We start with an 81-residue helical minibinder, set against an antibiotic biosynthesis monooxygenase from Chitinophaga.

Here is the target: MINRLVKMEFTPDKVSSFRELFARQQQSIRHYPGCLHLELWEHPASGNTFFTFSQWESEAALEAYRQSDLFRETWAATKVLFCAKPAAWTVTEAYKA

And here is the starting binder: SAEERYVKRAEKRLKKLQKALEEVKASGSAETVKEYIEEVDALEMYVYISFEAGSANAEELLAKIDALEAKYEEILKEAES

Predicted starting complex, target first:
Amino acid sequence: MINRLVKMEFTPDKVSSFRELFARQQQSIRHYPGCLHLELWEHPASGNTFFTFSQWESEAALEAYRQSDLFRETWAATKVLFCAKPAAWTVTEAYKA
Amino acid sequence: SAEERYVKRAEKRLKKLQKALEEVKASGSAETVKEYIEEVDALEMYVYISFEAGSANAEELLAKIDALEAKYEEILKEAES
Repeated sequence: MINRLVKMEFTPDKVSSFRELFARQQQSIRHYPGCLHLELWEHPASGNTFFTFSQWESEAALEAYRQSDLFRETWAATKVLFCAKPAAWTVTEAYKA
Repeated sequence: SAEERYVKRAEKRLKKLQKALEEVKASGSAETVKEYIEEVDALEMYVYISFEAGSANAEELLAKIDALEAKYEEILKEAES
């Protein structure tokens, strides 16, 4: 099981374009084989910073997604909306209350 | 390691797009150039999303991808002028 966190920052006038893009693509990503969870989080104070959190059954499932047409189409369209380079991390739950 | 696999896949895609520069320029087709720019953008996102933040391998790949993107954008300007 693999958890991925991705931070993205968008040009302010492109935020609505990103919301629309993610809204269109999120169900296809969520239902991609081996995807267990997908969320989009936003940072209200900035208005232009977002995080995706996703969970995958295995590294193989995640890599199959990363090599898919769905991935290429979604993220090429997203890349042109950024105002800063994104960052990503593999995360694990250290504690849960 | 998983990162070593990601590097090899990214480098293979990068070389393919680098080799295509001359042929894409010769096509004179803005539409064709835009398709390749989309592939460069997709490769860039593959690197951002697949690697860990701060990865030296990712930084090296991204520098090469940025240079390649600049070349494709120049070709697009020529095709659209």

Every structure and effect we discuss is a computed prediction, untested by experiment.

The binder's second helix supplies most of the interface, laying Met45 and Ile49 on a hydrophobic patch formed by target Val6, Phe71, Trp75 and Phe82. The following loop meets the target's strands at Arg4 and Ala88 through Thr90. The first helix faces target Glu59 and Glu63, and the third reaches target Lys79. I always flag target residues; the others are the binder's.

## Mutant 1: Tyr46→Arg + Glu69→Ile

Tyr46 hydrogen-bonds to target Glu63 and rests against target Arg66, while Glu69 pairs with target Lys79. In this variant, predicted recognition of the target is far poorer than in the starting design.

Arg46 reaches the backbone of target Arg66 but lies near target Arg72, and Ile69 only grazes the lysine. Charge repulsion and lost polar contacts probably both contribute.

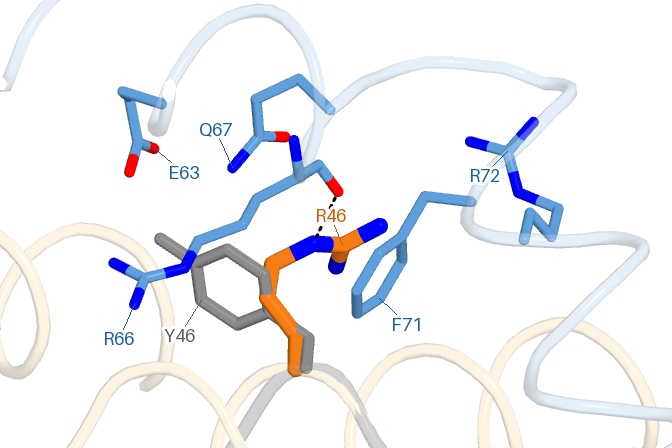
Tyr46→Arg near target Glu63, Arg66 and Arg72, with the old side chain gray, the new one orange and target residues blue. Each close-up shows one of several predicted models, with close polar atoms joined by dashes; the text counts only contacts that most of the models share.

## Mutant 2: Glu38→Phe

Glu38, on the second helix, hardly reaches target Ala76. With phenylalanine there, predicted binding goes up.

The ring lies against target Arg72, Glu73 and Ala76, probably burying helix surface that glutamate left exposed. This becomes our working design.

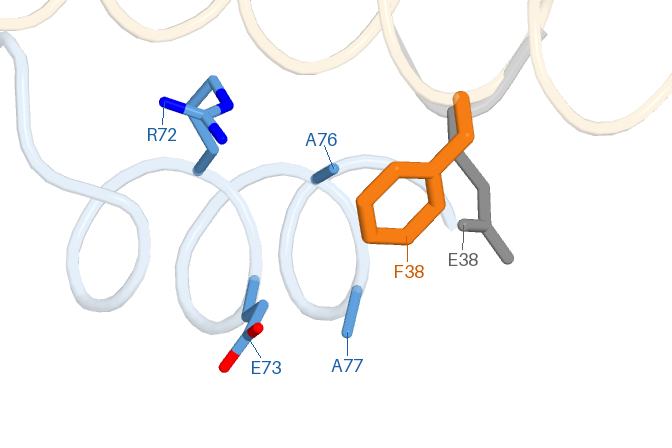
Glu38→Phe with target Arg72, Glu73 and Ala76.

## Mutant 3: Ser50→Leu

Ser50 ends the second helix, against target Arg66. In the model, Ser50→Leu appears highly detrimental to binding.

Leucine still touches that arginine, but Tyr6 loses its hydrogen bond to it, and Arg9 no longer rests on target Glu63. The extra bulk seems to disturb its neighbours.

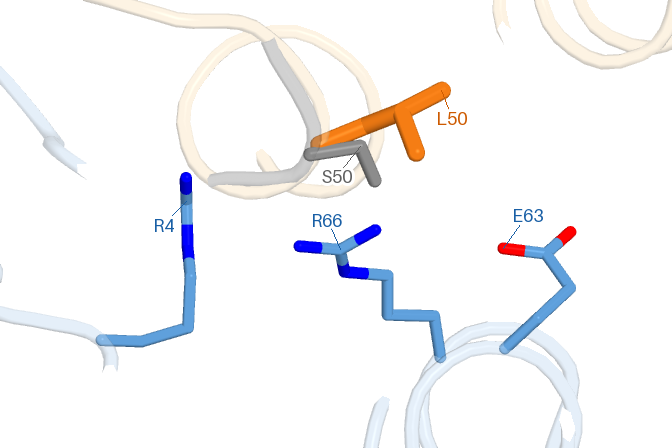
Ser50→Leu with target Arg4, Glu63 and Arg66.

## Mutant 4: Ser50→Gln

Now the same serine beside target Arg66 becomes a longer polar residue. Following Ser50→Gln, this binder is expected to bind less tightly than the working design.

Glutamine hydrogen-bonds to target Glu63 and Arg66, but Tyr6 and the Ile49 backbone lose their bonds to that arginine. It probably displaces existing partners in a crowded spot, so we keep serine.

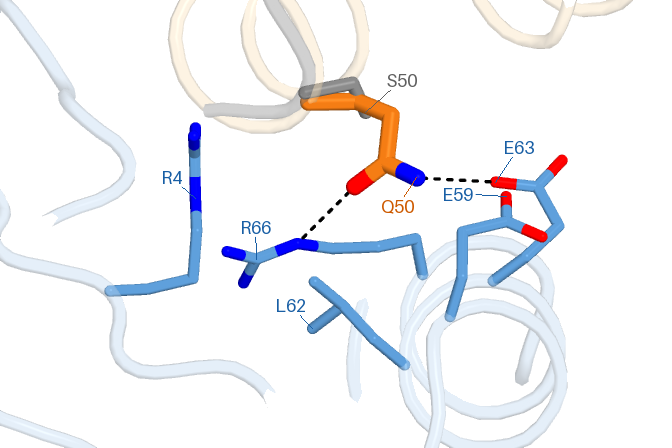
Ser50→Gln with target Glu63 and Arg66.

## Mutant 5: Tyr6→Leu + Ala53→Pro

Tyr6 hydrogen-bonds to target Glu59 and Arg66, and Ala53, in the loop, bonds backbone to backbone with target Ala88. Evaluated for its effect on binding, the pair gets an unfavorable prediction.

Leu6 makes little contact. Pro53 touches target Ala87 and Trp89, but the backbone bond disappears, as do the loop's links to target Arg4. Proline's lack of an amide hydrogen may explain part of the loss.

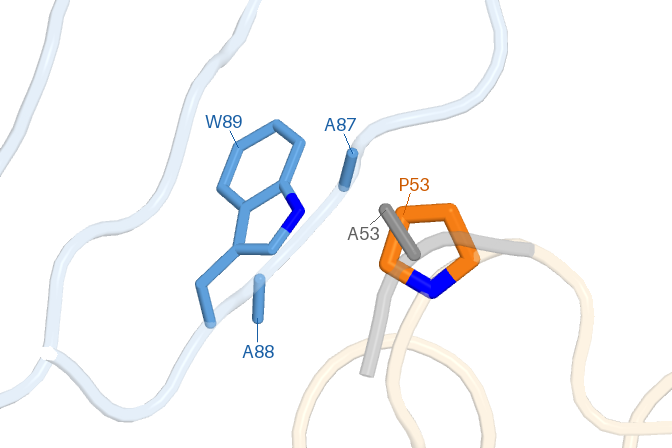
Ala53→Pro with target Ala87, Ala88 and Trp89.

## Mutant 6: Arg9→Gln + Ile49→Val

Arg9, on the first helix, forms a salt bridge with target Glu63; Ile49 sits on target Val6, Phe71 and Trp75. Following these mutations, the modelled complex shows essentially unchanged binding.

Gln9 settles against target Gln67, and Val49 keeps its backbone bonds but loses the tryptophan. Those lost contacts may be dispensable, or effects may cancel. The working design stands.

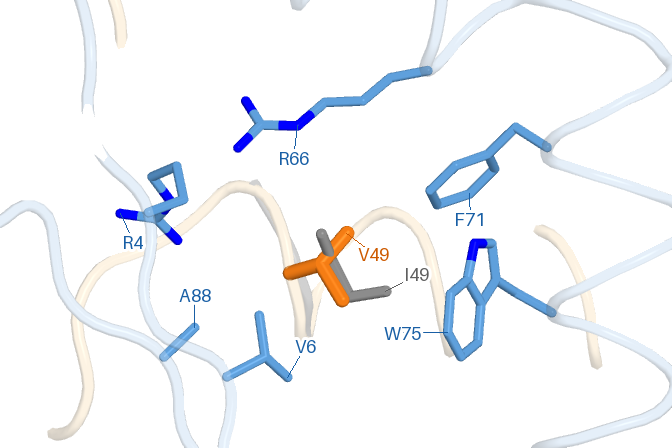
Ile49→Val with target Val6, Phe71 and Trp75.

## Mutant 7: Tyr48→Ala + Ile49→Met

Tyr48 leans on target Lys85 and Pro86, next to Ile49 on the hydrophobic patch. In this variant, predicted recognition improves over the working design.

Met49 covers the same hydrophobic residues and reaches target Pro86, which Ala48 still touches. Glu44 and Asp66 gain salt bridges to target Lys85. Perhaps removing the ring frees that lysine while flexible methionine fits the patch better. We carry both forward.

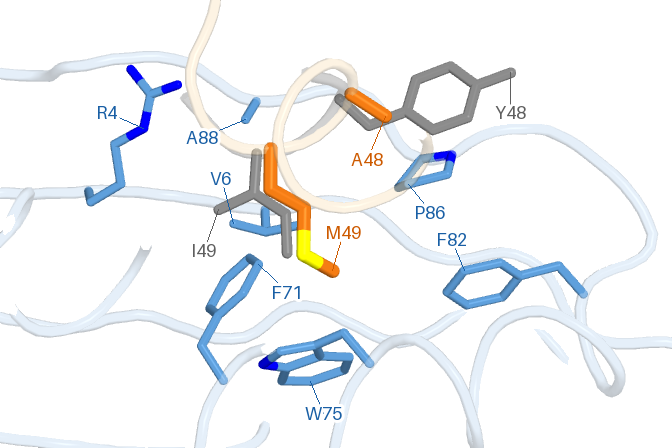
Tyr48→Ala + Ile49→Met with target Val6, Phe71, Trp75 and Pro86.

## Mutant 8: Met45→Leu + Tyr46→Thr + Glu52→Arg + Glu69→Lys

Met45 lies against target Trp75 and Phe82, and Tyr46 bonds to target Glu63. Glu52 and Glu69 pair with target Arg4 and Lys79, respectively. For this set, computed binding goes down sharply.

No reliable bound arrangement emerges, so we have no new contacts to read. Placing positive charges opposite two positive target residues is a plausible cause.

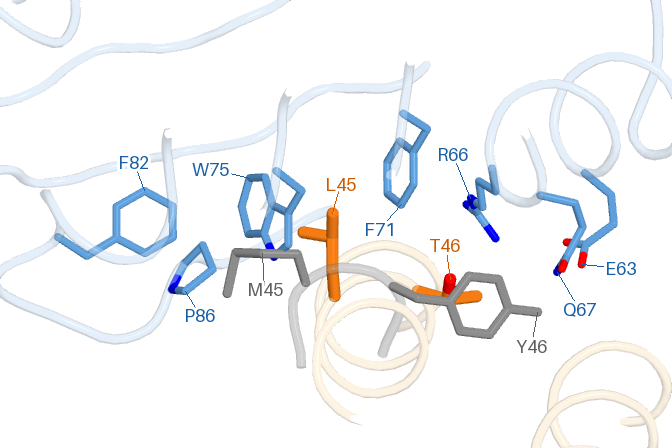
Met45→Leu + Tyr46→Thr with target Glu63, Arg66, Trp75 and Phe82.

## Mutant 9: Tyr46→Phe + Ser50→Pro + Ala53→Gln + Glu69→Ile

In order, the original residues make polar contacts with target Glu63, Arg4, Ala88 and Lys79. The combination appears severely detrimental to predicted binding.

Again the binder cannot be placed with confidence. Proline may distort the helix end, while a hydroxyl and a charge also disappear; we cannot separate these effects.

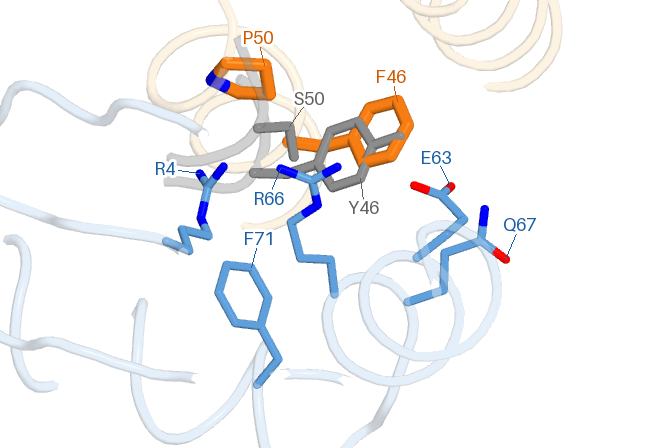
Tyr46→Phe + Ser50→Pro with target Arg4, Glu63 and Arg66.

## Mutant 10: Tyr6→Phe + Thr32→Val + Val33→Ala + Asp41→Asn

Tyr6 bonds to target Glu59 and Arg66. On the second helix, Asp41 pairs with target Lys79, while Thr32 and Val33 make no lasting target contact. Following these mutations, the binder is predicted to bind more tightly.

Phe6 rests on target Glu63 and Arg66, Asn41 hydrogen-bonds to the lysine, and positions 32 and 33 stay off the interface. The contacts don't explain the gain, but all four join the working design.

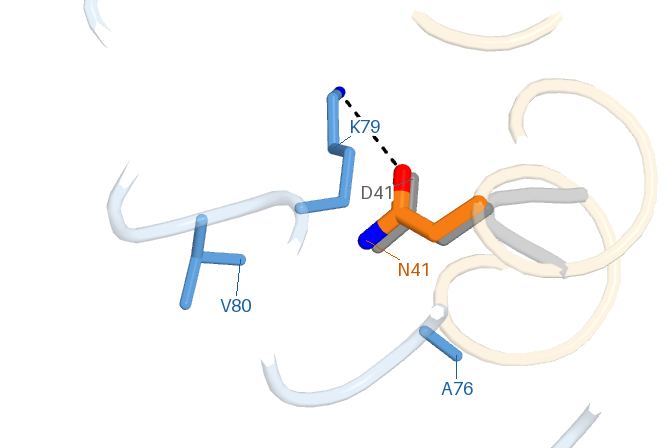
Asp41→Asn with target Ala76, Lys79 and Val80.

## Mutant 11: Ala2→Leu + Asn41→Gln + Phe51→Leu + Glu69→Ala

Ala2 brushes target Glu59, Asn41 and Glu69 hold target Lys79, and the Phe51 backbone bonds to target Arg4. The computed verdict on binding is strongly unfavorable.

Leu2 now meets the glutamate, but Gln41 and Ala69 make no polar link to the lysine, and Leu51 loses the backbone bond. Tyr46 also leaves target Glu63. These losses probably add up.

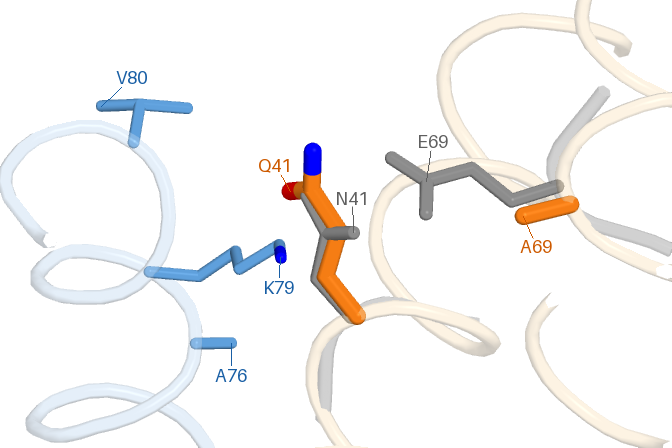
Asn41→Gln + Glu69→Ala with target Ala76, Lys79 and Val80.

## Mutant 12: Phe6→Ser + Phe38→Tyr + Ala42→Leu + Glu52→Ser

Phe6 touches target Glu63 and Arg66, Phe38 target Ala76, and Ala42 target Arg72. Glu52 engages target Arg4, Trp89 and Thr90. Following these mutations, the modelled complex shows greatly impaired binding.

Ser6 bonds to target Arg66, and Tyr38 and Leu42 add packing. But Ser52 cannot form the salt bridge, and Met45 and Ala48 leave target Pro86, which may outweigh those gains.

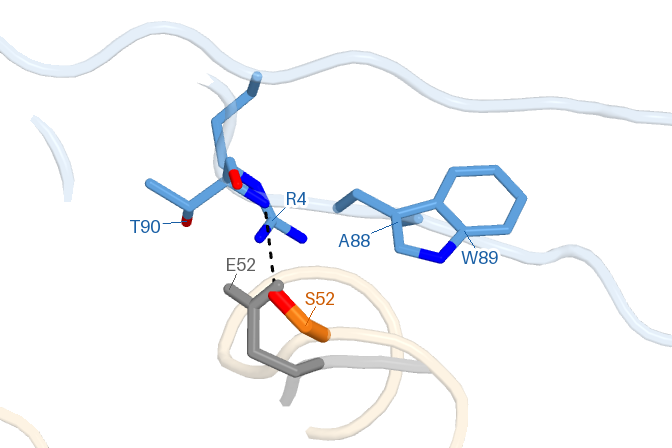
Glu52→Ser with target Arg4, Trp89 and Thr90.

## Mutant 13: Ala2→Pro

Ala2, at the start of the first helix, only skims target Glu59. In the Ala2→Pro variant, predicted recognition about equals that of the working design.

Pro2 has no persistent target contact, and a helix's first turn generally tolerates proline, which likely explains the indifference. Alanine stays.

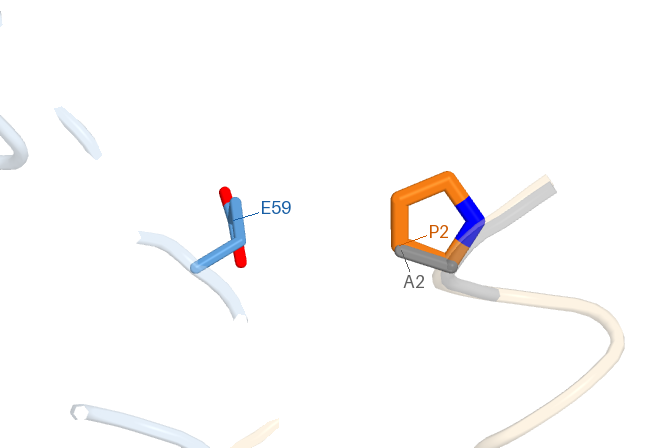
Ala2→Pro with target Glu59.

## Mutant 14: Glu52→Tyr + Asp66→Leu

Glu52 links to target Arg4 and Thr90, and Asp66, on the third helix, pairs with target Lys85. With both replaced, predicted binding drops steeply.

Neither new residue stays in touch with the target, and Glu44 also loses its bridge to the lysine. This suggests that the acidic groups help hold the binder in position.

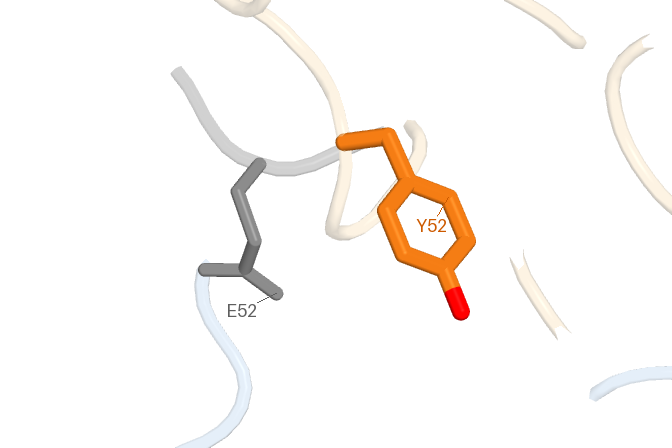
Glu52→Tyr, with the old binder overlaid on the new pose and no target residue near enough to draw.

## Mutant 15: Phe51→Gly + Glu69→Asp

Phe51 meets target Arg4 through its backbone, and Glu69 reaches target Lys79. In the model, this pair appears detrimental to binding.

Gly51 keeps its backbone bond, though Ser50 loses its own. Asp69 no longer holds the lysine, and Asn41's hydrogen bond goes too. Aspartate is probably too short, and glycine may loosen the loop.

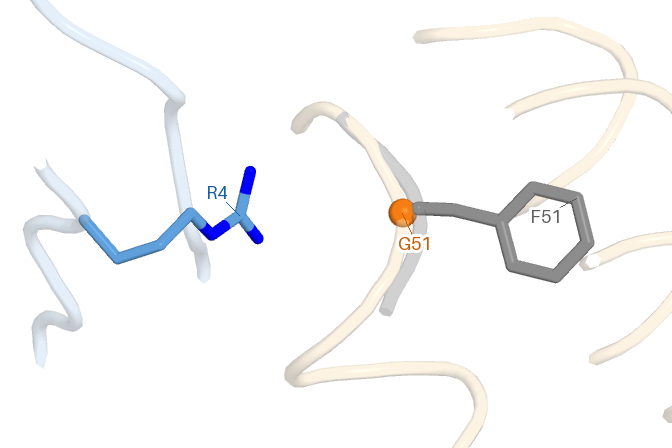
Phe51→Gly with target Arg4.

## Mutant 16: Arg9→Lys + Phe38→Gly + Glu52→Tyr + Glu69→Gln

Arg9, Glu52 and Glu69 form salt bridges with target Glu63, Arg4 and Lys79, respectively, and Phe38 covers target Ala76. Following these mutations, the binder is expected to bind far less tightly.

Lys9 still touches target Gln67, but those bridges vanish and Gly38 offers almost no contact. The damage is probably spread across the interface.

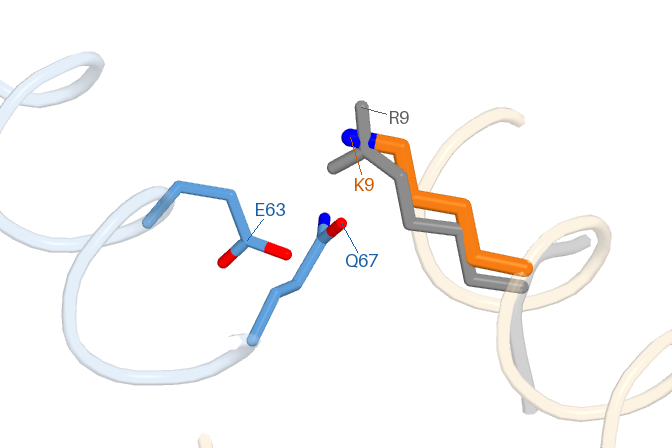
Arg9→Lys with target Glu63 and Gln67.

## Mutant 17: Ser50→Glu + Phe51→Arg

Both original backbones bond to target Arg4, and Ser50 also touches target Arg66. Assessed for binding, this pair draws a very unfavorable prediction.

Arg51 finds target Glu59 and Thr90, but Glu50 scarcely engages, and Phe6, Arg9 and Tyr46 lose their packing against target Glu63. A larger residue at position 50 may again be unsettling its surroundings.

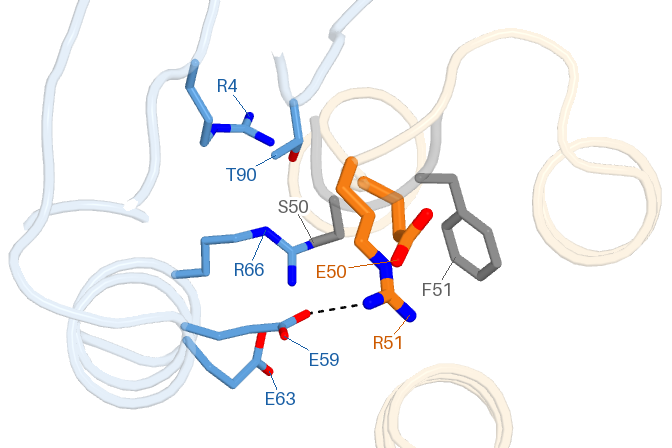
Ser50→Glu + Phe51→Arg with target Arg4, Glu59, Arg66 and Thr90.

## What this target wants

The best design overall is mutant 10, predicted to bind far better than the start. It carries Tyr6→Phe + Thr32→Val + Val33→Ala + Glu38→Phe + Asp41→Asn + Tyr48→Ala + Ile49→Met.

Here is its sequence: SAEERFVKRAEKRLKKLQKALEEVKASGSAEVAKEYIFEVNALEMYVAMSFEAGSANAEELLAKIDALEAKYEEILKEAES

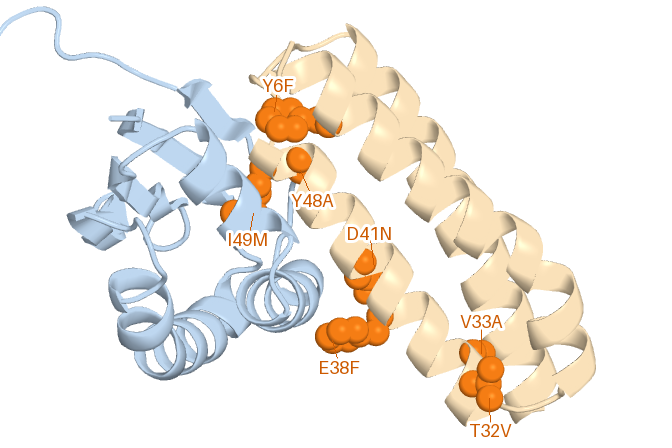
The final complex, with the target pale blue, the binder pale orange and side chains that differ from the start as orange spheres.

The predictions favor a hydrophobic centre, with Met45 and Met49 on the target's aromatic patch and a small Ala48 alongside. They favor phenylalanine at 38, over target Ala76, the only gain we can assign to a single mutation.

Around that centre, they favor acids facing the target's positive charges: Glu52 for target Arg4, and Glu44, Asp66 and Glu69 for target Lys79 and Lys85. Neutral asparagine serves at 41. Phe6 and Tyr46 supply rings against target Glu63 and Arg66, while the backbone at Phe51 and Ala53 bonds to the target's strands. Most of this rests on contacts and combined mutations, so individual contributions remain uncertain.

Finally, the predictions argue against enlarging Ser50 and, more tentatively, against putting proline or glycine in the loop, replacing Tyr46, or removing, shortening or reversing the acidic side chains at 52 and 69.